# Antibody side chains at the surface of a UPF0102 protein

The target is the bacterial UPF0102 protein HRbin29_01455.

Target sequence: MVTGRQRLGAFAERVARHFLEARGYRFIEANVRLSPGEIDLVMRDGDEVVAVEVRARRDAEGAAAESVGRRKLQRLWRCAAAYAEARGVPLERMRVELVAVELSARGRVERVEHFTALEIPDEDPAAW

Starting antibody Fv, numbered sequentially along each chain: VH: QVQLQQSGPEDVKPGASVKISCKASGYSVTDEDYAWNWVKQSPGKGLEWLAHIDAFGFTNYNPSLKSRATLTVDKSSSTVYLELRSLTSEDSSVYYCARREIGIDDKGMDYWGQGTTVTVSS VL: DIVMTQTPSSLPVSLGDQASISCRSSQSLYELLNEIYVEWYLQKPGQSPKLLIYKVSNRASGVPDRFSGSGSGTDFTLKISRVEAEDLGIYYCFQSQSSPYTFGAGTKLELK

The two are predicted to dock like this:
């Protein structure tokens, strides 16, 4: 059974994909399951492969573009690294990005915000 | 049968705006698999990619347009529009619309309109 | 912006000749996941451009097998094994790998 949250997530992923395609990205695959976790979208941008996290919110139920915490960013990068190894992509050609999709109460796309080239967290905060 | 029919010739003065249409038949502009491209050709010169728009209204513009262009989609009439503002003689060209399938099945710009001639003269 | 440089600008031929048109990109077009997005278009006088080749080497629907594309890195080539009268016109290479997408300046294939 497909729930309302699953339908919202699937729609947000379609919106994010087309948003990126309009900007010159090309779709490779979606919902890729890897040992460290799952990648929502894998896209090509020129000479690079981009692991894309998609977030969605409706009717101001919280900002879709909430800050990405260090642990979440580390997990996204571990997924990107696992993808690169599995597909034979050099790690230096991988990027991680976030697309936040804001929807109205009626489900219309109000805003798409794109956070490009999120950097690898350099150090574990606990090590300092 | 896919056909792209563009609006007729435009004769305008410097500083004016023009809005060119491209009507699609044989498929719907709401089809998420396609994007509509605009390509400029000056007399005796080559081709320049200008912009594209998809079924969601997402756009990508060549910076050479210097923010003088706007693309829109009218889903009810299956028509894409290119508006060009602040025209100069350098904008005198033939403007083509072209369909491009996006994603895995992307095979380039496979269907083209007949072109719209814009002449900017004082 | 990626500049696509075509040579020659004009290519005079006799019917039945082989023809070769070169397109060089200003930066390497990396073959990511076995794909490079370079296309070739033909425009005959008074007509809209027509797609010939996509992804370097794939012929578009209805394009005769006398047309072939090849290349990698910065160097891309369109070859016509036996030129026919219907092949005359201006050929453009096009990269659609990195926005803004860019055409070469064109190569006019014409009779000697």

All structures and binding changes here are computational predictions, not measurements.

## CDR-L1 and CDR-H2

Trial 1 makes light-chain Tyr30Phe/Glu31Asp/Glu35Gln, and predicted binding is essentially unchanged. Phe30 keeps the backbone hydrogen bonds to target Arg44 and Asp47, still lies against Asp47 and Arg93, and adds Pro90. Gln35 preserves a backbone hydrogen bond to target Arg44, while neither residue at 31 makes steady contact. The starting design remains the template, the best design so far.

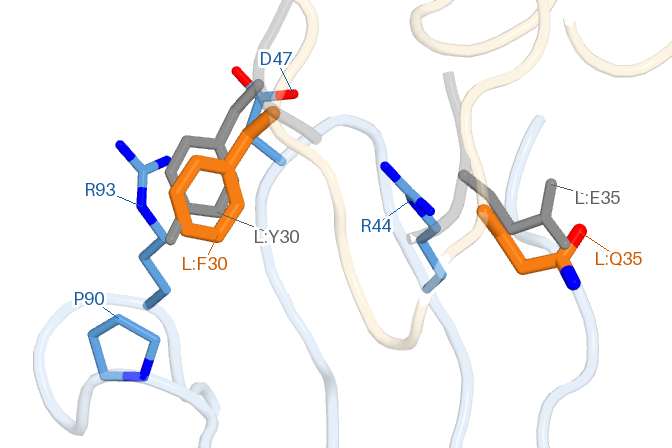
Light-chain Tyr30Phe/Glu35Gln near target Arg44, Asp47, Pro90 and Arg93, with old side chains gray, new ones orange and target residues blue. Here and below, any dashes link polar atoms that lie close in one sampled model; a bond that most other predictions lack is treated as absent in the text.

Trial 2 combines heavy-chain Asp54Met with light-chain Tyr30Phe/Glu35Gln and is predicted to stabilize the complex. Asp54 only grazes target His18 and Ala22, whereas Met54 rests against Glu21 and Ala22. Heavy-chain Glu32 and Ala55 gain contact with target His18, and the light-chain contacts persist. Removing a negative charge near target Glu21 may help, although no edit is isolated. All three enter the template.

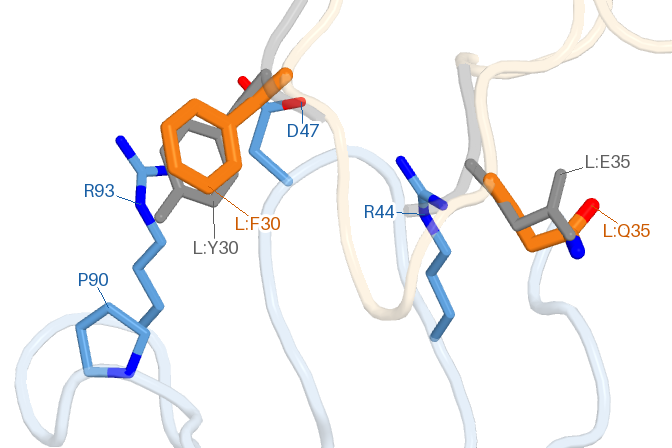
Light-chain Tyr30Phe/Glu35Gln with target Arg44, Asp47, Pro90 and Arg93.

Trial 3 introduces heavy-chain Ala55Pro and light-chain Leu33Trp/Gln97Gly. Predicted binding is improved. Leu33 touches target Ile28, but the larger Trp33 also covers Val49 and Val89, a hydrophobic patch suited to its ring. Pro55 keeps alanine's contact with target His18. Gly97 gives up glutamine's hydrogen bonds to target Arg44 and Asp47, so these appear dispensable here. The three edits share the credit and are carried forward.

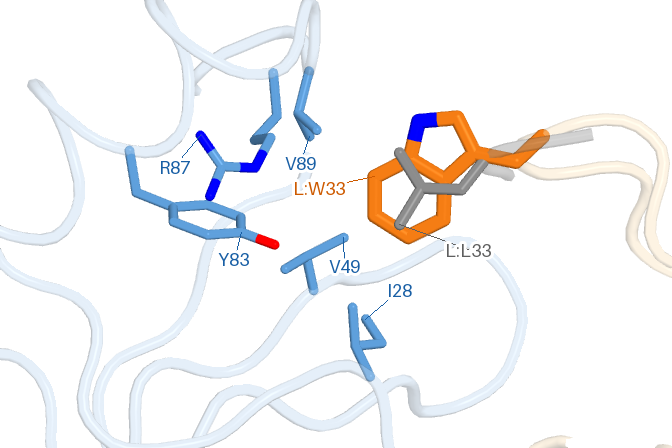
Light-chain Leu33Trp with target Ile28, Val49, Tyr83, Arg87 and Val89.

In trial 4, heavy-chain Met54Pro with light-chain Glu31Asp/Leu32Phe is predicted to destabilize the complex severely. No reliable binding arrangement emerges. In the template, Met54 meets target Glu21 and Ala22, while Glu31 and Leu32 make backbone hydrogen bonds in the target's Arg44–Asp47 region. Proline could distort CDR-H2, or phenylalanine could crowd CDR-L1, but the causes cannot be separated.

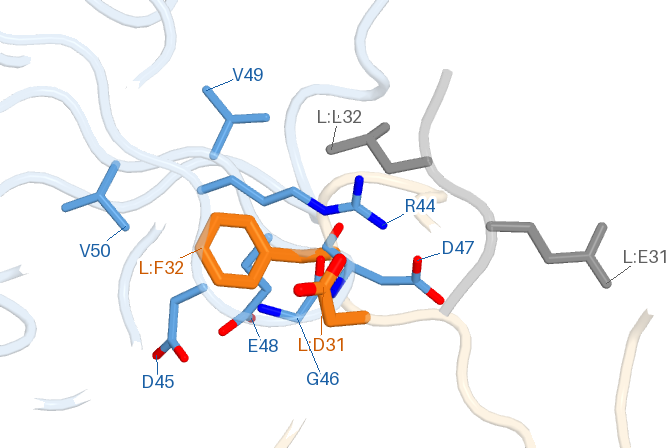
Light-chain Leu32Phe/Glu31Asp laid onto the template's pose, with target Arg44 through Val50.

Trial 5 makes light-chain Glu31Asp alone, and predicted binding is greatly reduced. The backbone hydrogen bond between Glu31 and target Asp47 disappears. The charge is the same, so the shorter side chain may alter the loop's shape. That bond is absent from the starting design, which could explain why trial 1 tolerates this edit.

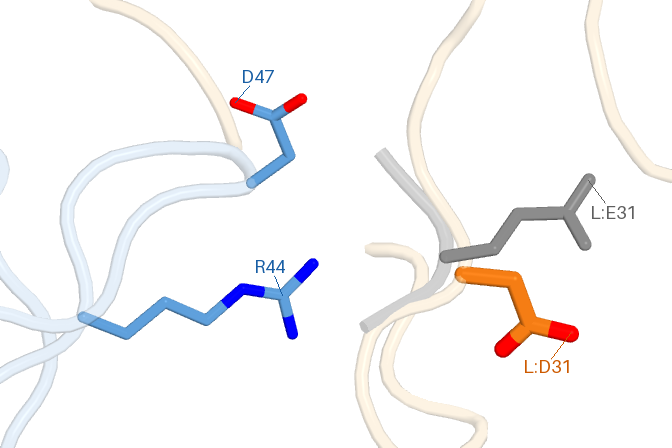
Light-chain Glu31Asp with target Arg44 and Asp47.

## Supporting residues and the aromatic contacts

Trial 6, light-chain Ile36Thr, is predicted to destabilize the complex strongly. Neither side chain touches the target steadily, so the contacts offer no explanation. The template keeps isoleucine.

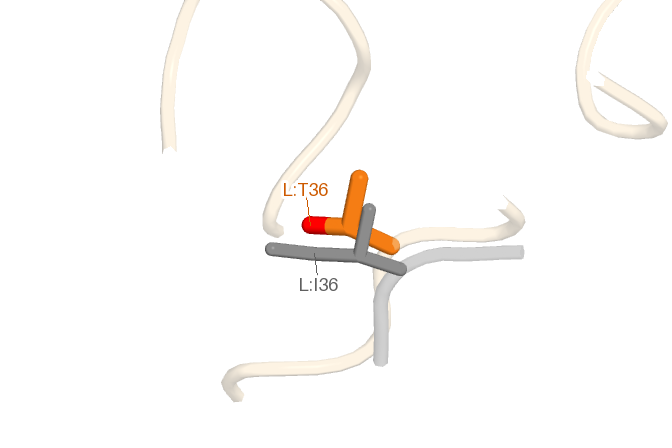
Light-chain Ile36Thr, with no target residue close enough to draw.

Trial 7 joins heavy-chain Phe58Pro/Ile102Thr to light-chain Phe30Asn. Predicted binding is sharply reduced, and the antibody's placement becomes uncertain. In the template, Phe58 nestles among target Val15, His18, Phe19 and Val112, Ile102 meets His18, and Phe30 lies against Gly46 and Asp47. Shrinking these hydrophobic side chains together probably sacrifices too much buried surface.

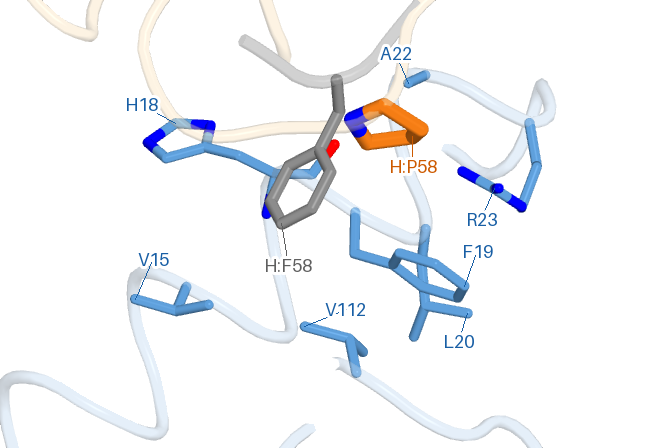
Heavy-chain Phe58Pro laid onto the template's pose, with target residues including Val15, His18, Phe19 and Val112.

With heavy-chain Trp36His in trial 8, predicted binding is improved. Neither residue has a lasting contact with the target. The smaller, more polar ring might change how nearby loops sit, but the contacts do not reveal the cause. His36 joins the template.

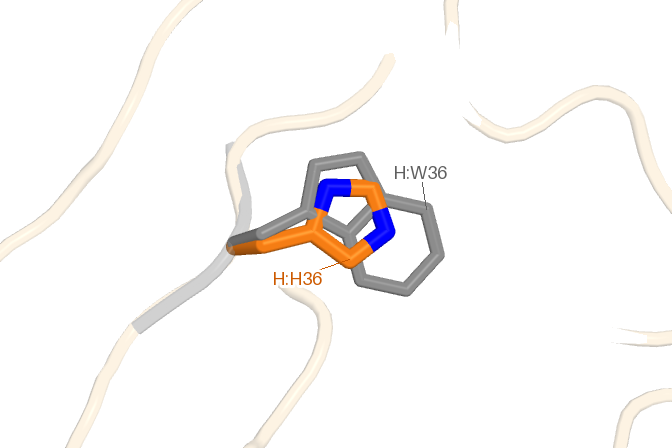
Heavy-chain Trp36His, with no target residue within drawing range.

Trial 9 brings together heavy-chain Phe58Trp/Arg100Ser and light-chain Ser96Ala, and is predicted to destabilize the complex greatly. The model finds no dependable pose. Tryptophan may be too bulky for the site of Phe58, and alanine lacks the hydroxyl with which Ser96 hydrogen-bonds to target Arg26. Removing Arg100 should relieve repulsion with that arginine, but any benefit fails to rescue the combination.

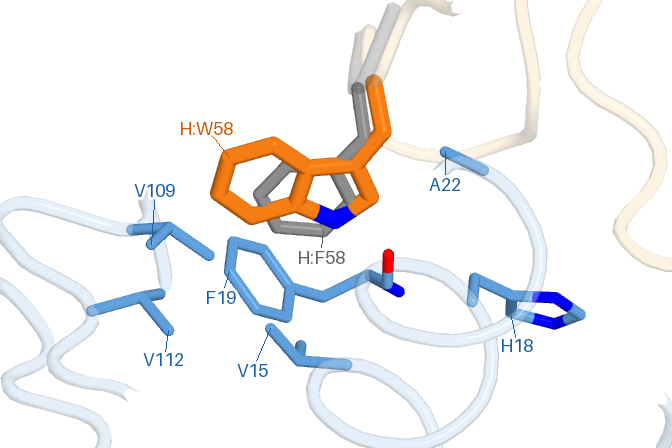
Heavy-chain Phe58Trp with target Val15, His18, Phe19, Ala22, Val109 and Val112.

Light-chain Phe30Trp, in trial 10, leaves predicted binding about the same. Tryptophan still lies against target Gly46 and Asp47 but loses the backbone hydrogen bond to Arg44. The site seems to accept a larger ring without rewarding it, and Phe30 stays.

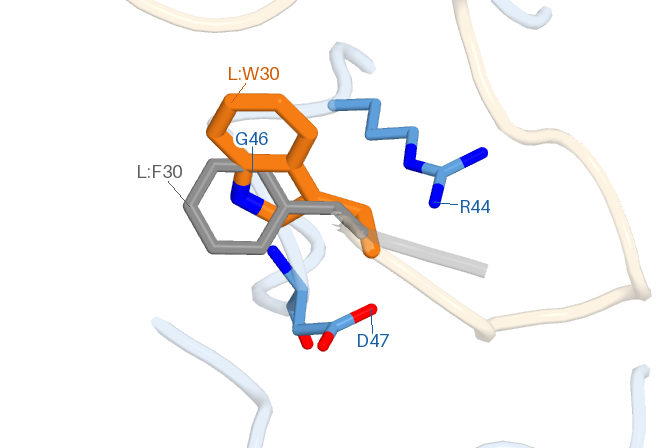
Light-chain Phe30Trp with target Arg44, Gly46 and Asp47.

## CDR-H3 and the surface around target Arg26 and Ile28

Trial 11 makes heavy-chain Thr30Ser/Glu101Asp and light-chain Ile36Thr, with predicted binding essentially unchanged. None of these positions contacts the target steadily, before or after. Nearby, heavy-chain Ile102 and Gly103 gain backbone hydrogen bonds to target Arg17, which might offset the cost of Ile36Thr seen in trial 6. The template is retained.

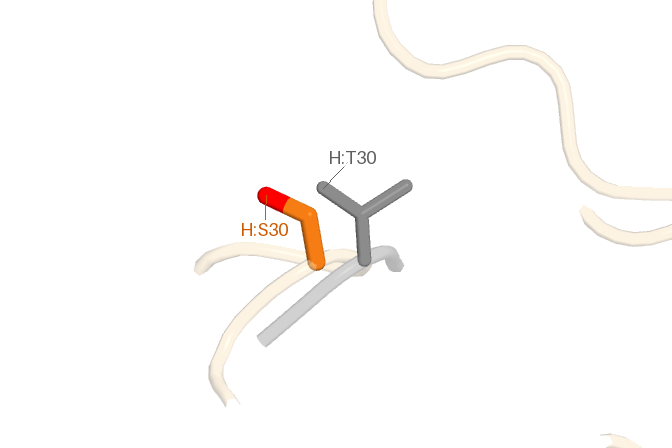
Heavy-chain Thr30Ser, with no target residue near enough to show.

In trial 12, heavy-chain Ile104Glu accompanies light-chain Trp33Leu/Gly97Asn, and predicted binding is reduced. Leu33 keeps target Ile28 and Val89 but loses Val49, along with tryptophan's hydrogen bond to the Arg87 backbone. Glu104 loses isoleucine's faint contact with target Ile28. Asn97 gains a hydrogen bond to target Arg44, apparently too little to compensate.

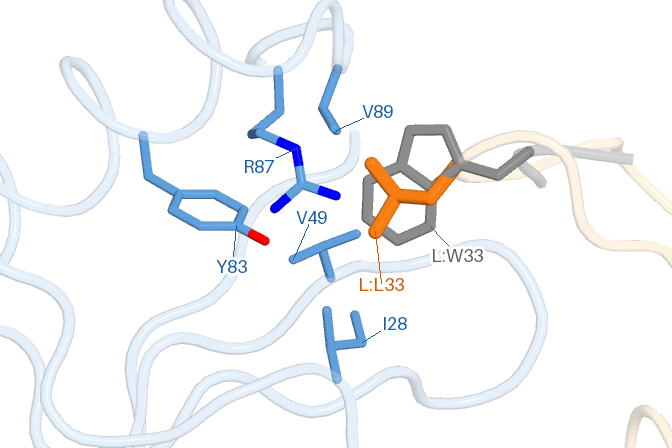
Light-chain Trp33Leu with target Ile28, Val49, Tyr83, Arg87 and Val89.

Trial 13 pairs heavy-chain Ile104Tyr/Asp106Leu with light-chain Ser96Val and is predicted to leave stability about where it is. Tyr104 settles against target Phe27 and Ile28. At target Arg26, Leu106 replaces a salt bridge with nonpolar contact, Val96 keeps only the backbone hydrogen bond, and heavy-chain Arg100 is no longer close. Light-chain Trp33 also loses its bond to target Arg87. Better packing and less repulsion may balance the polar losses. The edits are not kept.

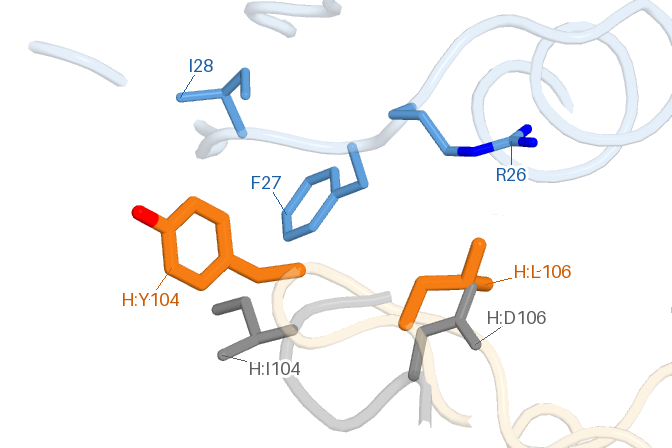
Heavy-chain Ile104Tyr/Asp106Leu with target Arg26, Phe27 and Ile28.

Trial 14 combines heavy-chain Pro55Ser/Ile104Asn with light-chain Trp33Met. Predicted binding is greatly reduced, and the antibody shifts on the target. Met33 holds only target Ile28, losing Val49, Val89 and the bond to Arg87. Ser55 merely brushes target His18, and Asn104 scarcely reaches Phe27. As in trial 12, a smaller residue at 33 accompanies the decline, although the other edits may contribute.

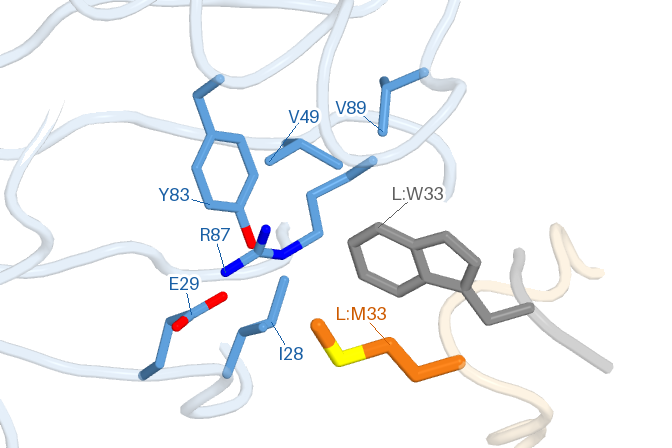
Light-chain Trp33Met with target residues including Ile28, Val49, Arg87 and Val89.

Trial 15, heavy-chain Thr59Met/Arg100Glu with light-chain Ser96Tyr, is predicted to destabilize the complex severely. No trustworthy pose is found. In the template, Thr59 only skims target Ala22, while Arg100 and Ser96 adjoin target Arg26. Glutamate should complement that arginine, but tyrosine may crowd it, or Arg100 may have a structural role. The trial cannot distinguish these possibilities.

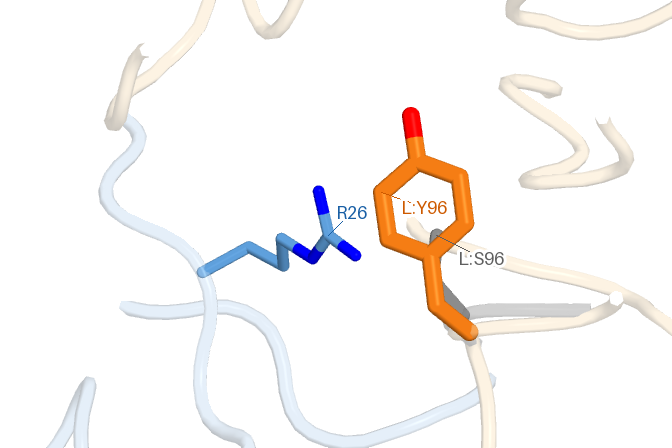
Light-chain Ser96Tyr laid onto the template's pose, beside target Arg26.

## The interface as a whole

The best design is the template from trial 8, with predicted binding far better than at the start and a confidently modelled interface. It carries heavy-chain Trp36His/Asp54Met/Ala55Pro and light-chain Tyr30Phe/Leu33Trp/Glu35Gln/Gln97Gly.

Its sequence is: VH: QVQLQQSGPEDVKPGASVKISCKASGYSVTDEDYAHNWVKQSPGKGLEWLAHIMPFGFTNYNPSLKSRATLTVDKSSSTVYLELRSLTSEDSSVYYCARREIGIDDKGMDYWGQGTTVTVSS VL: DIVMTQTPSSLPVSLGDQASISCRSSQSLFELWNQIYVEWYLQKPGQSPKLLIYKVSNRASGVPDRFSGSGSGTDFTLKISRVEAEDLGIYYCFQSGSSPYTFGAGTKLELK

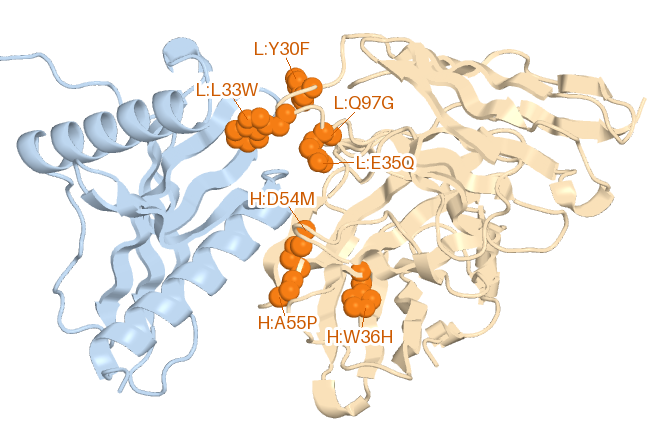
The whole final complex, with the target pale blue, the antibody pale orange and side chains that differ from the start as orange spheres.

Along the target helix from Phe11 to Ala22, the predictions favor hydrophobic cover from heavy-chain Met54, Pro55, Phe56 and Phe58. Polar contacts flank it: heavy-chain Glu32 forms a salt bridge with target Arg14, and heavy-chain His52 and Asn60 hydrogen-bond to the backbone of target Ala22.

Over target Ile28, Val49 and Val89, they favor a large ring that can donate a hydrogen bond, light-chain Trp33. Target Arg44 and Asp47 are held by backbone hydrogen bonds involving light-chain positions 30, 31, 32 and 35, where an aromatic residue suits 30 and glutamate is preferred to aspartate at 31. Target Arg26 pairs with heavy-chain Asp106 and light-chain Ser96, though a more hydrophobic arrangement fares similarly. Away from direct contact, histidine is favored over tryptophan at heavy-chain 36.

The predictions argue against light-chain Glu31Asp or Ile36Thr alone. More tentatively, since these edits appear only in combinations, they argue against shrinking light-chain Trp33 or replacing heavy-chain Phe58 or Arg100.